# Reading a minibinder interface, mutant by mutant

The target is a PD(D/E)XK endonuclease domain-containing protein from Bacteria candidate phyla.

Target sequence: MNTKEKGDRAIGQAISHYISQNYEVCLPIGDKRSYDLVVEKGGSLKRVQVKFAGYYPNKDQCLVGLRITGGNQSYHYAKKYEKDDFDELFIYTERGAKYQIPWECVKARSEISIENKKYDEYKISQDTKVVNWGRL

Starting minibinder sequence: MIVVEVRRDASREEIAARVLAELARRGLRNYDVFQSPGGRVFAIPRGTPLSDPKARFFEVEVRRR

Predicted complex (target, then binder):
């Protein structure tokens, strides 16, 4: 599964989650720069960044980078997220865990190792290992 | 509230462009445009927390001609 497919699965999981919490999920209809979704409930809006956390067997960790990336194979850049770039971080891990974290509660500057006790209070669900997700 | 008019079969990209053009006419820049499944449209400022009392975000009424 390539990077785009993993990101798309994370987006799908985020949409499903916020709908189940009675939010309207708004998608970008122009060029976006900083975050993936806007969710709305009762007139309140949150800007949501969605990330996929890949599993690294040599570290036994699921990691997610806190940066905007771009460029091509000849030119690549990365810019760290700033405090005000979005309101909430949604993370779907390769091991099937899902997290919903207020951005202000994330203390790391460049990368997090998700699926550890530091973020347990933000874990919202866990997929079963035996389910191979067919896509909706 | 901001109102924009678009042609009857305007694409989502055309709607976003019209919304951004109207905001620019009002001196407002650095916005992204989002749409709900039911067709509601929002203009959201970049890099400003929506809890900030100075944040100016809008639900946009889109009229199709």
């Amino acid at each position: 599964m390539n990077t785009k497919e993993k990101g798309d699965r994370a987006i799908g999981q985020a949409i499903s989650h916020y709908i189940s919490q009675n939010y309207e999920v708004c998608l970008p209809i122009g060029d976006k720069r900083s975050y993936d979704l806007v969710v709305e409930k009762g007139g309140s809006l949150k800007r949501v960044q969605v990330k996929f956390a890949g599993y690294y067997p040599n570290k036994d960790q699921c990691l997610v980078g806190l940066r905007i990336t771009g460029g091509n194979q000849s030119y690549h850049y990365a810019k760290k997220y700033e405090k005000d770039d979005f309101d909430e971080l949604f993370i779907y891990t390769e091991r099937g865990a899902k997290y919903q974290i207020p951005w202000e509660c994330v203390k790391a500057r460049s990368e997090i190792s998700i699926e550890n006790k530091k973020y347990d209070e933000y874990k919202i669900s866990q997929d079963t290992k035996v389910v191979n997700w067919g896509r909706l | 509230m901001i109102v924009v008019e678009v042609r009857r079969d305007a694409s989502r990209e055309e709607i976003a462009a019209r919304v951004l053009a109207e905001l620019a006419r009002r001196g407002l820049r650095n916005y992204d445009v989002f749409q709900s499944p039911g067709g509601r449209v929002f203009a959201i400022p970049r890099g400003t927390p929506l809890s900030d009392p100075k944040a100016r975000f809008f639900e946009v009424e889109v009229r199709r001609r």

Every structure and every change in binding described here is computed, not measured.

## The second strand and its surroundings

Is S36V, in the binder's second strand, an upgrade over the starting design? No, it is predicted to be a large downgrade. S36 only grazes target E24, V25 and C26, and with valine the binder has no reliable placement on the target. A branched, nonpolar side chain may fit poorly where a small hydroxyl sits near an acid. The starting sequence remains the working design, the best so far and the base for the next mutant.

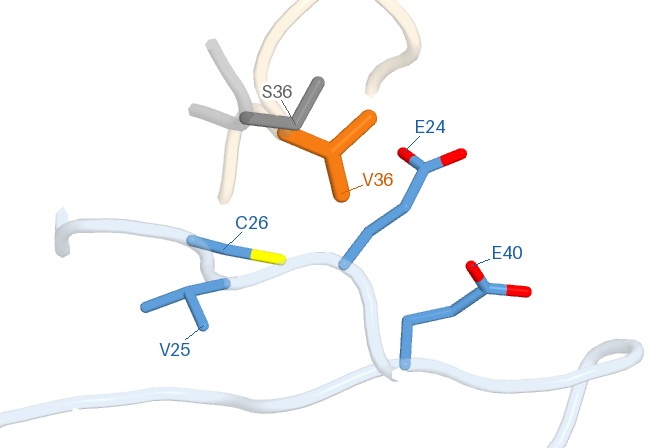
Binder S36V with target E24, V25, C26 and E40, showing the old side chain in gray, the new one in orange and target residues in blue. In every panel, a dashed line is a polar contact in that particular model; the discussion ignores those that don't recur across predictions.

Would you call R12H with R46D a gain or a loss for binding? Seemingly neither; the prediction is a wash. In the binder's first helix, histidine rests against target I29 as arginine did. In a binder loop, R46 lies against target R33, whereas aspartate hardly reaches it, and binder I44 picks up target V38. Trading a like charge for an opposite one sounds attractive, but aspartate may be too short to profit. Neither replacement is kept.

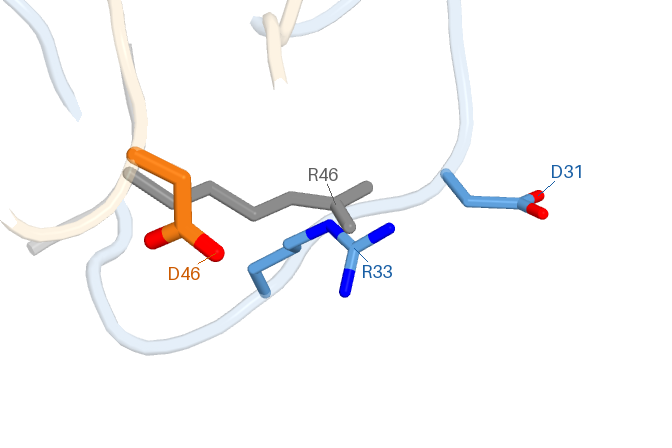
Binder R46D with target D31 and R33.

Is E13V with I44Y an improvement or a regression? A large predicted regression. Binder E13, in the first helix, has no lasting target contact, while I44, in the third strand, leans on target R47. The mutant yields no convincing complex and is dropped. Tyrosine might crowd the space that isoleucine fills, but its effect cannot be separated from that of the helix replacement.

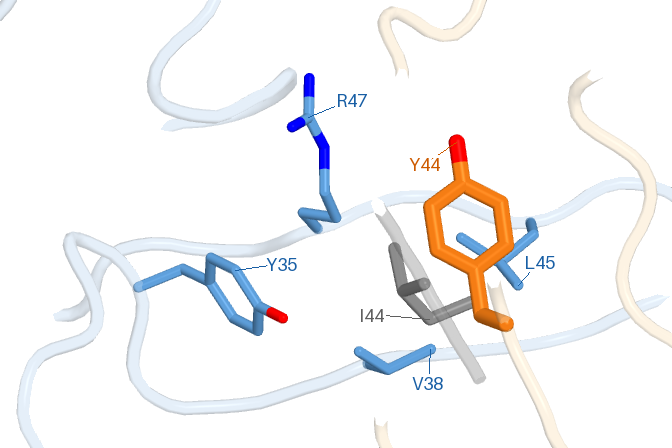
Binder I44Y with target Y35, V38, L45 and R47.

Should E13I, on its own, be avoided? Yes, predicted binding drops sharply. The binder no longer settles into a dependable position, although E13 has no steady target contact to lose, so the contacts do not explain the result. Isoleucine and the earlier valine both remove a charge and branch close to the backbone, which might disturb the helix. E13 stays.

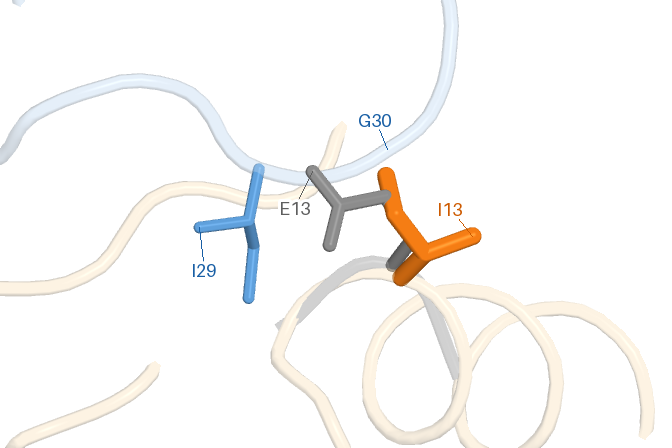
Binder E13I with target I29 and G30.

## The loop after the third strand, and the strands on either side

Is T48V an upgrade over the working design? Yes, it is a predicted upgrade. This binder loop position hydrogen-bonds through its backbone to target R47 both before and after, and binder F42 gains a contact with target E40. Valine has nearly the shape of threonine, with a methyl in place of the hydroxyl, so the benefit may come from a subtle change in how the loop sits. T48V joins the working design.

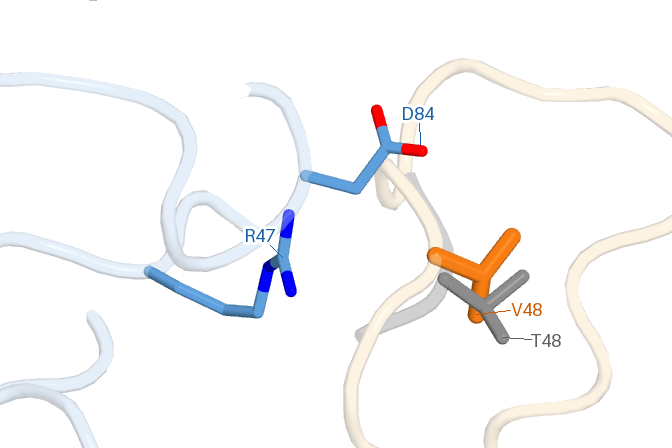
Binder T48V with target R47 and D84.

In your view, is V33I with S36T a gain or a loss? A heavy loss, by the prediction. Both lie in the binder's second strand, where V33 touches target I29 and forms a backbone-to-backbone hydrogen bond with it, and S36 skims target E24, V25 and C26. No trustworthy bound arrangement emerges, and the pair is discarded. Each replacement adds just one carbon, which suggests little spare room at one position or both.

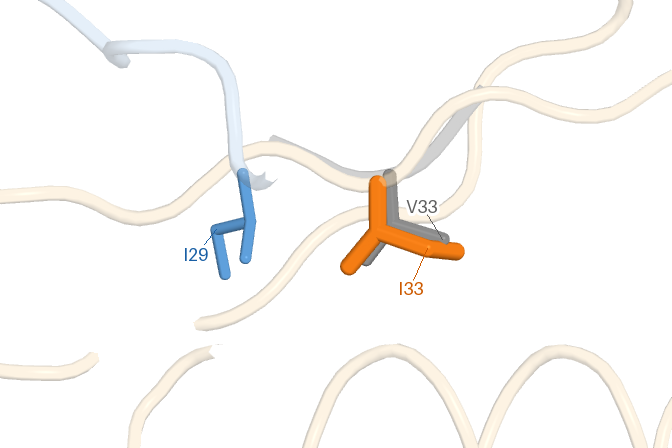
Binder V33I with target I29.

For binding, is E59R an improvement or a regression? A severe regression in the model. E59 sits in the binder's fourth strand without a persistent target partner, yet arginine leaves the binder's placement uncertain. The contacts offer no explanation, though reversing a charge could upset interactions within the binder itself. E59 is retained.

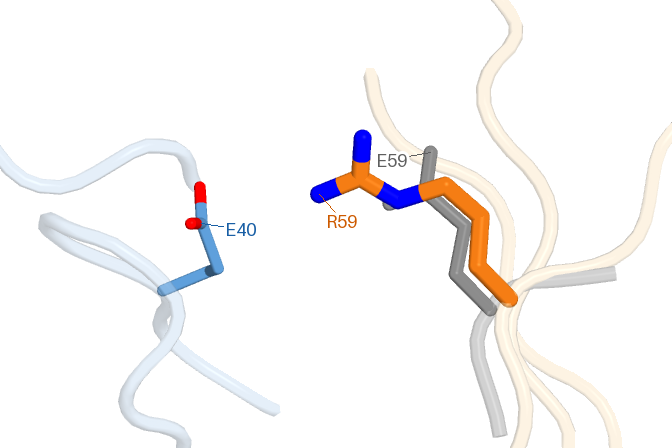
Binder E59R with target E40.

Should S51N be avoided? Not necessarily; it is predicted to be neutral. Neither serine nor asparagine at this binder loop position makes steady contact with the target. Both are small, polar and common in loops, so the exchange plausibly disturbs little. With nothing gained, the working design keeps S51.

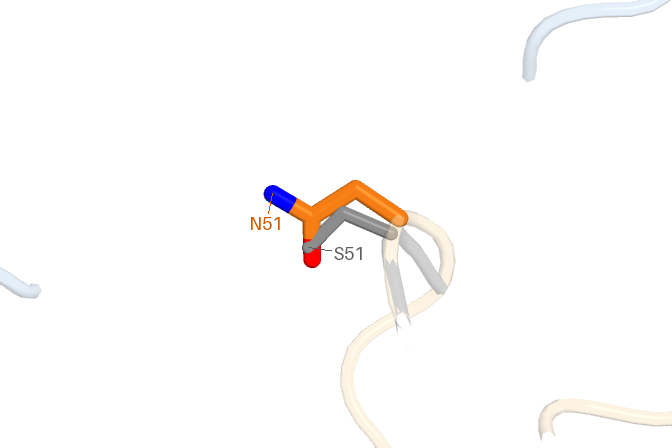
Binder S51N, with no target residue near enough to be drawn.

## The helix and the face of the sheet

Is I15V with V48W an upgrade? No, it is a computed downgrade. In the binder's helix, I15 nestles against target I29, and the shorter valine loses that contact. In the loop, tryptophan preserves the backbone hydrogen bond to target R47 but finds no new partner for its large ring. Lost hydrophobic packing is a plausible cause, although either replacement could contribute, and neither is adopted.

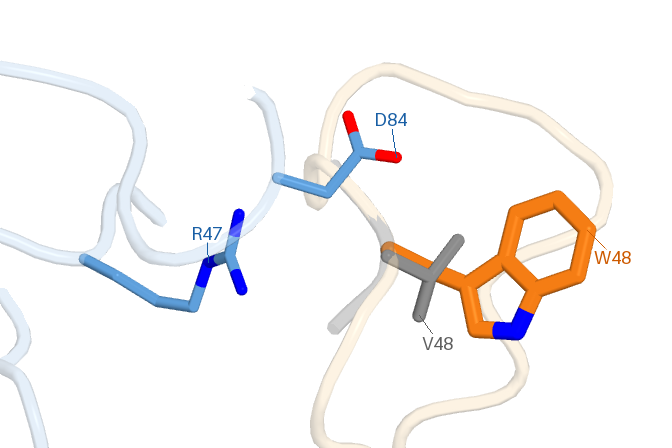
Binder V48W with target R47 and D84.

Would you expect a gain or a loss from R12N with P45T? The prediction is a large loss. Asparagine keeps the binder helix in touch with target I29. In the third strand, threonine gives up proline's faint contact with target R47, while binder I44 loses target R47 and binder F42 loses target E40. Proline's rigid ring may help position that strand, but no mutant tests this alone. Both replacements are set aside.

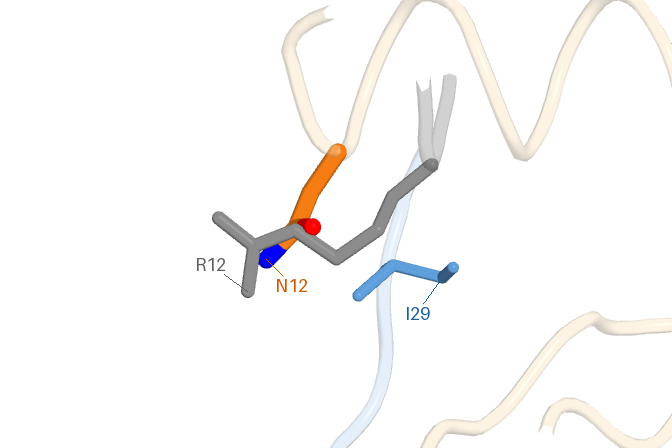
Binder R12N with target I29.

Is F34W with V48Q an improvement or a regression over the working design? A predicted regression. F34, in the binder's second strand, lies among target C26, L27, P28, R33, Y35, L37 and V38, a largely hydrophobic patch suited to an aromatic ring. Tryptophan keeps these neighbors, reaches target D36 and hydrogen-bonds to target Y35. In the loop, glutamine retains the backbone bond to target R47.

Elsewhere, binder S36 gains a hydrogen bond to target E24, binder I44 meets target L45 and binder L50 packs against target D87, while binder D32 parts from target R33. A richer set of contacts therefore need not mean better predicted binding. The larger ring may strain the fit, or glutamine may undo valine's benefit. The working design keeps F34 and V48.

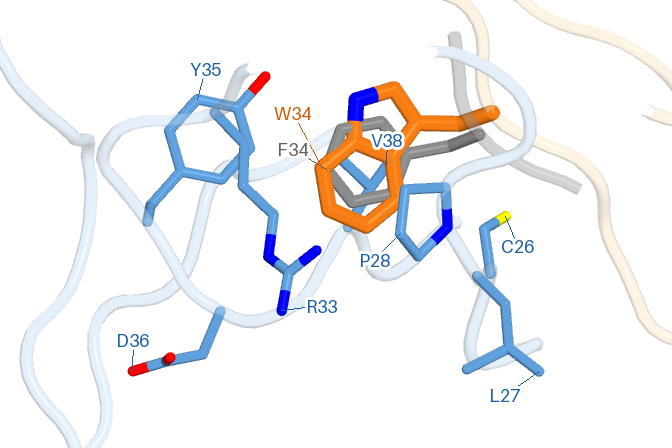
Binder F34W with target C26, L27, P28, R33, Y35, D36 and V38.

Should A16V with L50F be avoided? Yes, modelled binding falls steeply. In the working design, A16 in the helix touches target I29, while L50 in the loop lies along target L45, K46 and R47 and hydrogen-bonds through its backbone to target D87. The mutant has no credible docked position and is not kept. Both side chains grow, so crowding at either site is a reasonable guess.

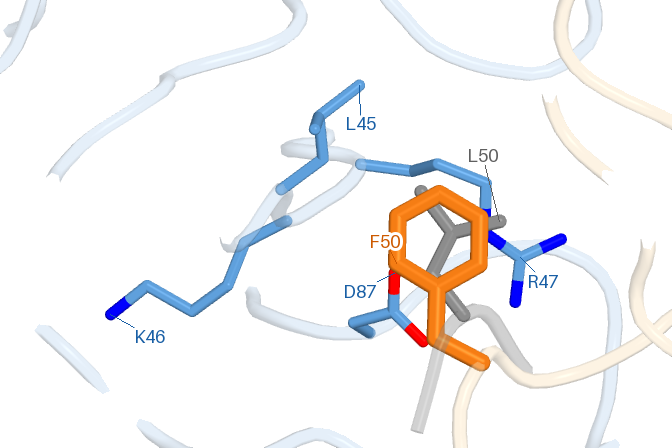
Binder L50F with target L45, K46, R47 and D87.

Is I15L with S36L an upgrade? No, the model makes it a major downgrade. Beforehand, binder I15 rests on target I29 and binder S36 brushes target E24, V25 and C26; afterward, the complex is too uncertain to read. Valine, threonine and leucine at position 36 have now all appeared in much poorer mutants. That fits a need for a small residue, though only valine is tested alone. The working design is unchanged.

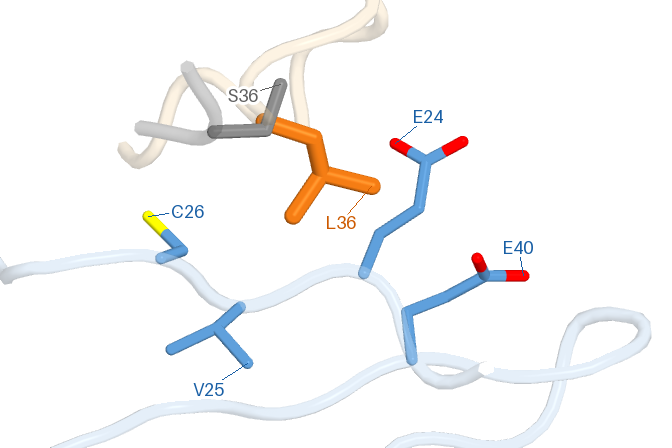
Binder S36L with target E24, V25, C26 and E40.

## The loops and the charged edges

Would you judge L50I with F57T a gain or a loss? Seemingly a loss, as computed. Both are binder loop positions. Isoleucine still lies against target L45, K46 and R47 but lacks the backbone bond to target D87, and threonine scarcely reaches target L45, which F57 covered. Binder D32 also loses target R33, and binder F42 loses target E40. A shifted loop and thinner hydrophobic cover could each contribute. Neither replacement goes forward.

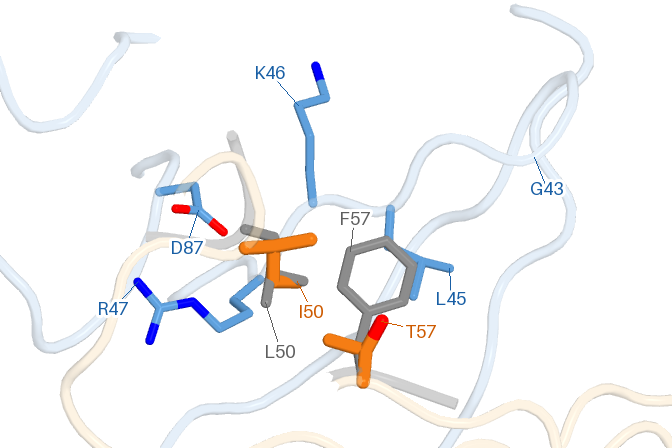
Binder L50I and F57T with target G43, L45, K46, R47 and D87.

Is D32E with R40E an improvement or a regression? A steep predicted regression. Binder D32, in the second strand, sits against target R33, and binder R40, in the third, forms salt bridges with target E24 and E40. The mutant finds no well-defined place on the target and is rejected. Putting an acid where arginine faced those glutamates probably turns attraction into repulsion, although the longer side chain at position 32 may also matter.

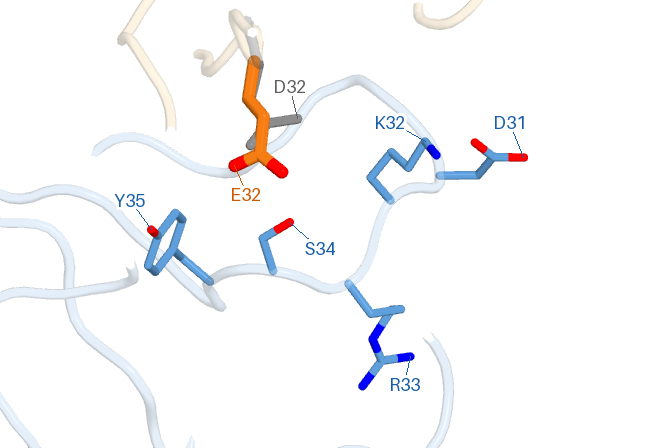
Binder D32E with target D31, K32, R33, S34 and Y35.

Should L50Y be avoided? Yes, binding is expected to drop. Tyrosine in this binder loop keeps target L45, hydrogen-bonds to its backbone and reaches target S44. In exchange, it gives up leucine's contacts with target K46 and R47 and the backbone bond to target D87. The long ring seems to favor a different seat that does not repay those losses, so L50 stays.

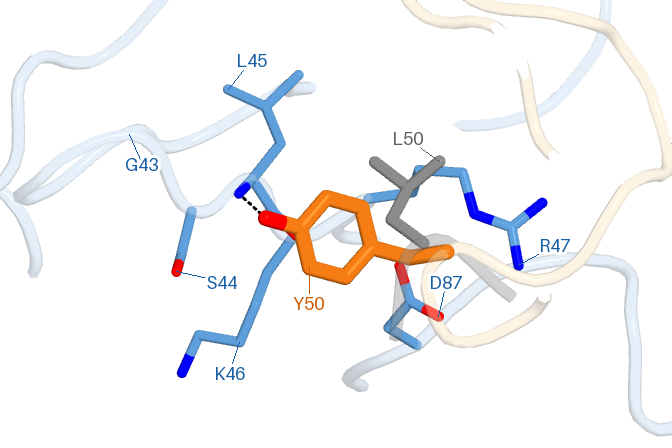
Binder L50Y with target G43, S44, L45, K46, R47 and D87.

Is G47Y an upgrade over the working design? No, it is a predicted downgrade. Glycine in this binder loop lightly touches target R47 and D84, whereas tyrosine only glances off target R33. Glycine allows backbone angles that other residues resist, so the replacement may compromise the loop's shape without adding firm packing. G47 remains.

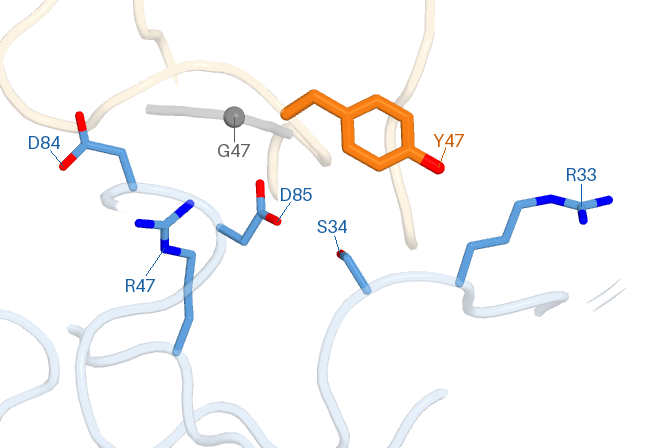
Binder G47Y with target R33, S34, R47, D84 and D85.

Is P49E a gain or a loss, would you say? A large predicted loss. Glutamate still contacts target D84, as proline did in this binder loop, but neighboring binder L50 loses both its contact with target K46 and its backbone bond to target D87. Proline probably holds the loop in shape, and a negative charge may be unwelcome near these aspartates. P49 is kept.

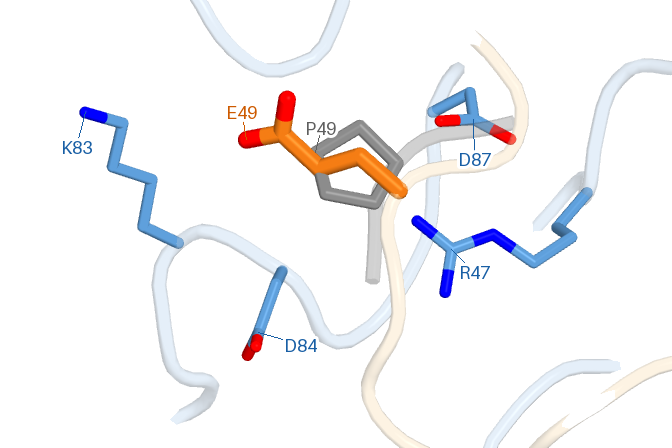
Binder P49E with target R47, K83, D84 and D87.

Is P37L with G38R an improvement or a regression? A large predicted improvement. In the loop between the binder's second and third strands, P37 only grazes target V25 and G38 has no steady partner. Now binder L37 forms a backbone-to-backbone hydrogen bond with target V25, and binder R38 lies against target E24. Binder S36 also packs against that glutamate and hydrogen-bonds to it, while binder D32 loses target R33.

Leucine has the backbone NH that proline lacks, which may let the strand pairing extend, and arginine brings positive charge beside an acid. The replacements arrive together, so neither earns the credit alone. Both are carried forward.

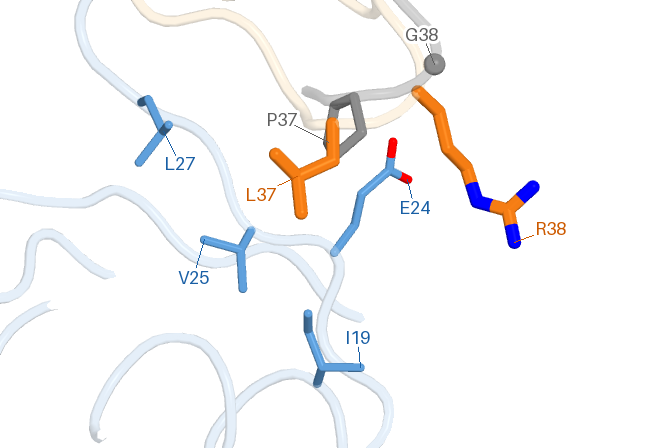
Binder P37L and G38R with target I19, E24, V25 and L27.

## The interface as a whole

The best design overall carries P37L, G38R and T48V. It is predicted to bind far better than the starting design, and its interface is modelled with confidence.

Final minibinder sequence: MIVVEVRRDASREEIAARVLAELARRGLRNYDVFQSLRGRVFAIPRGVPLSDPKARFFEVEVRRR

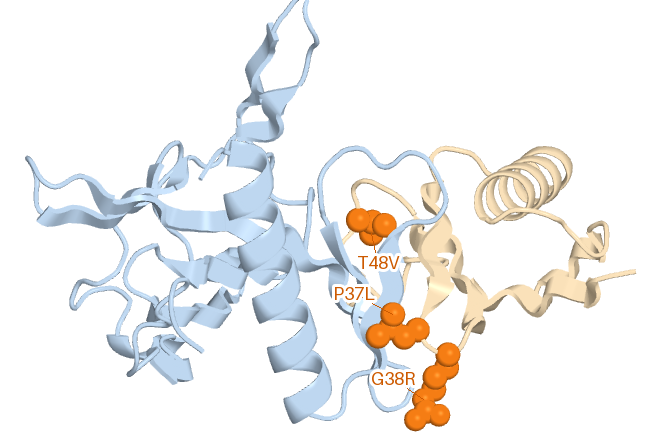
The whole final complex, with the target in pale blue, the binder in pale orange and the side chains that differ from the start as orange spheres.

The predictions favor a binder that pairs its backbone with the target's, joining binder V33, Q35 and L37 to target I29, L27 and V25, respectively. Hydrophobic side chains surround that pairing. Binder F34 fills the patch around target P28 and Y35, binder F42 and F57 cover target L45, and binder I44 meets target V38 and R47. From the helix, R12, I15 and the small A16 gather around target I29.

Near target E24 and E40, the predictions favor a small polar serine at binder position 36 and arginines at 38 and 40. Near target R47, D84 and D87, they favor a binder loop of G47, V48, P49 and L50 with its backbone hydrogen bonds intact.

They argue against aromatic rings at binder positions 47 and 50, an acid at 49 and a larger residue at 36. From paired replacements only, they also caution against an acid at 40, extra bulk at 16, 33, 34 or 44, and smaller side chains at 15 or 57. Even binder E13 and E59, with no steady target contact, are best left alone, since the replacements tried there sharply lower predicted binding.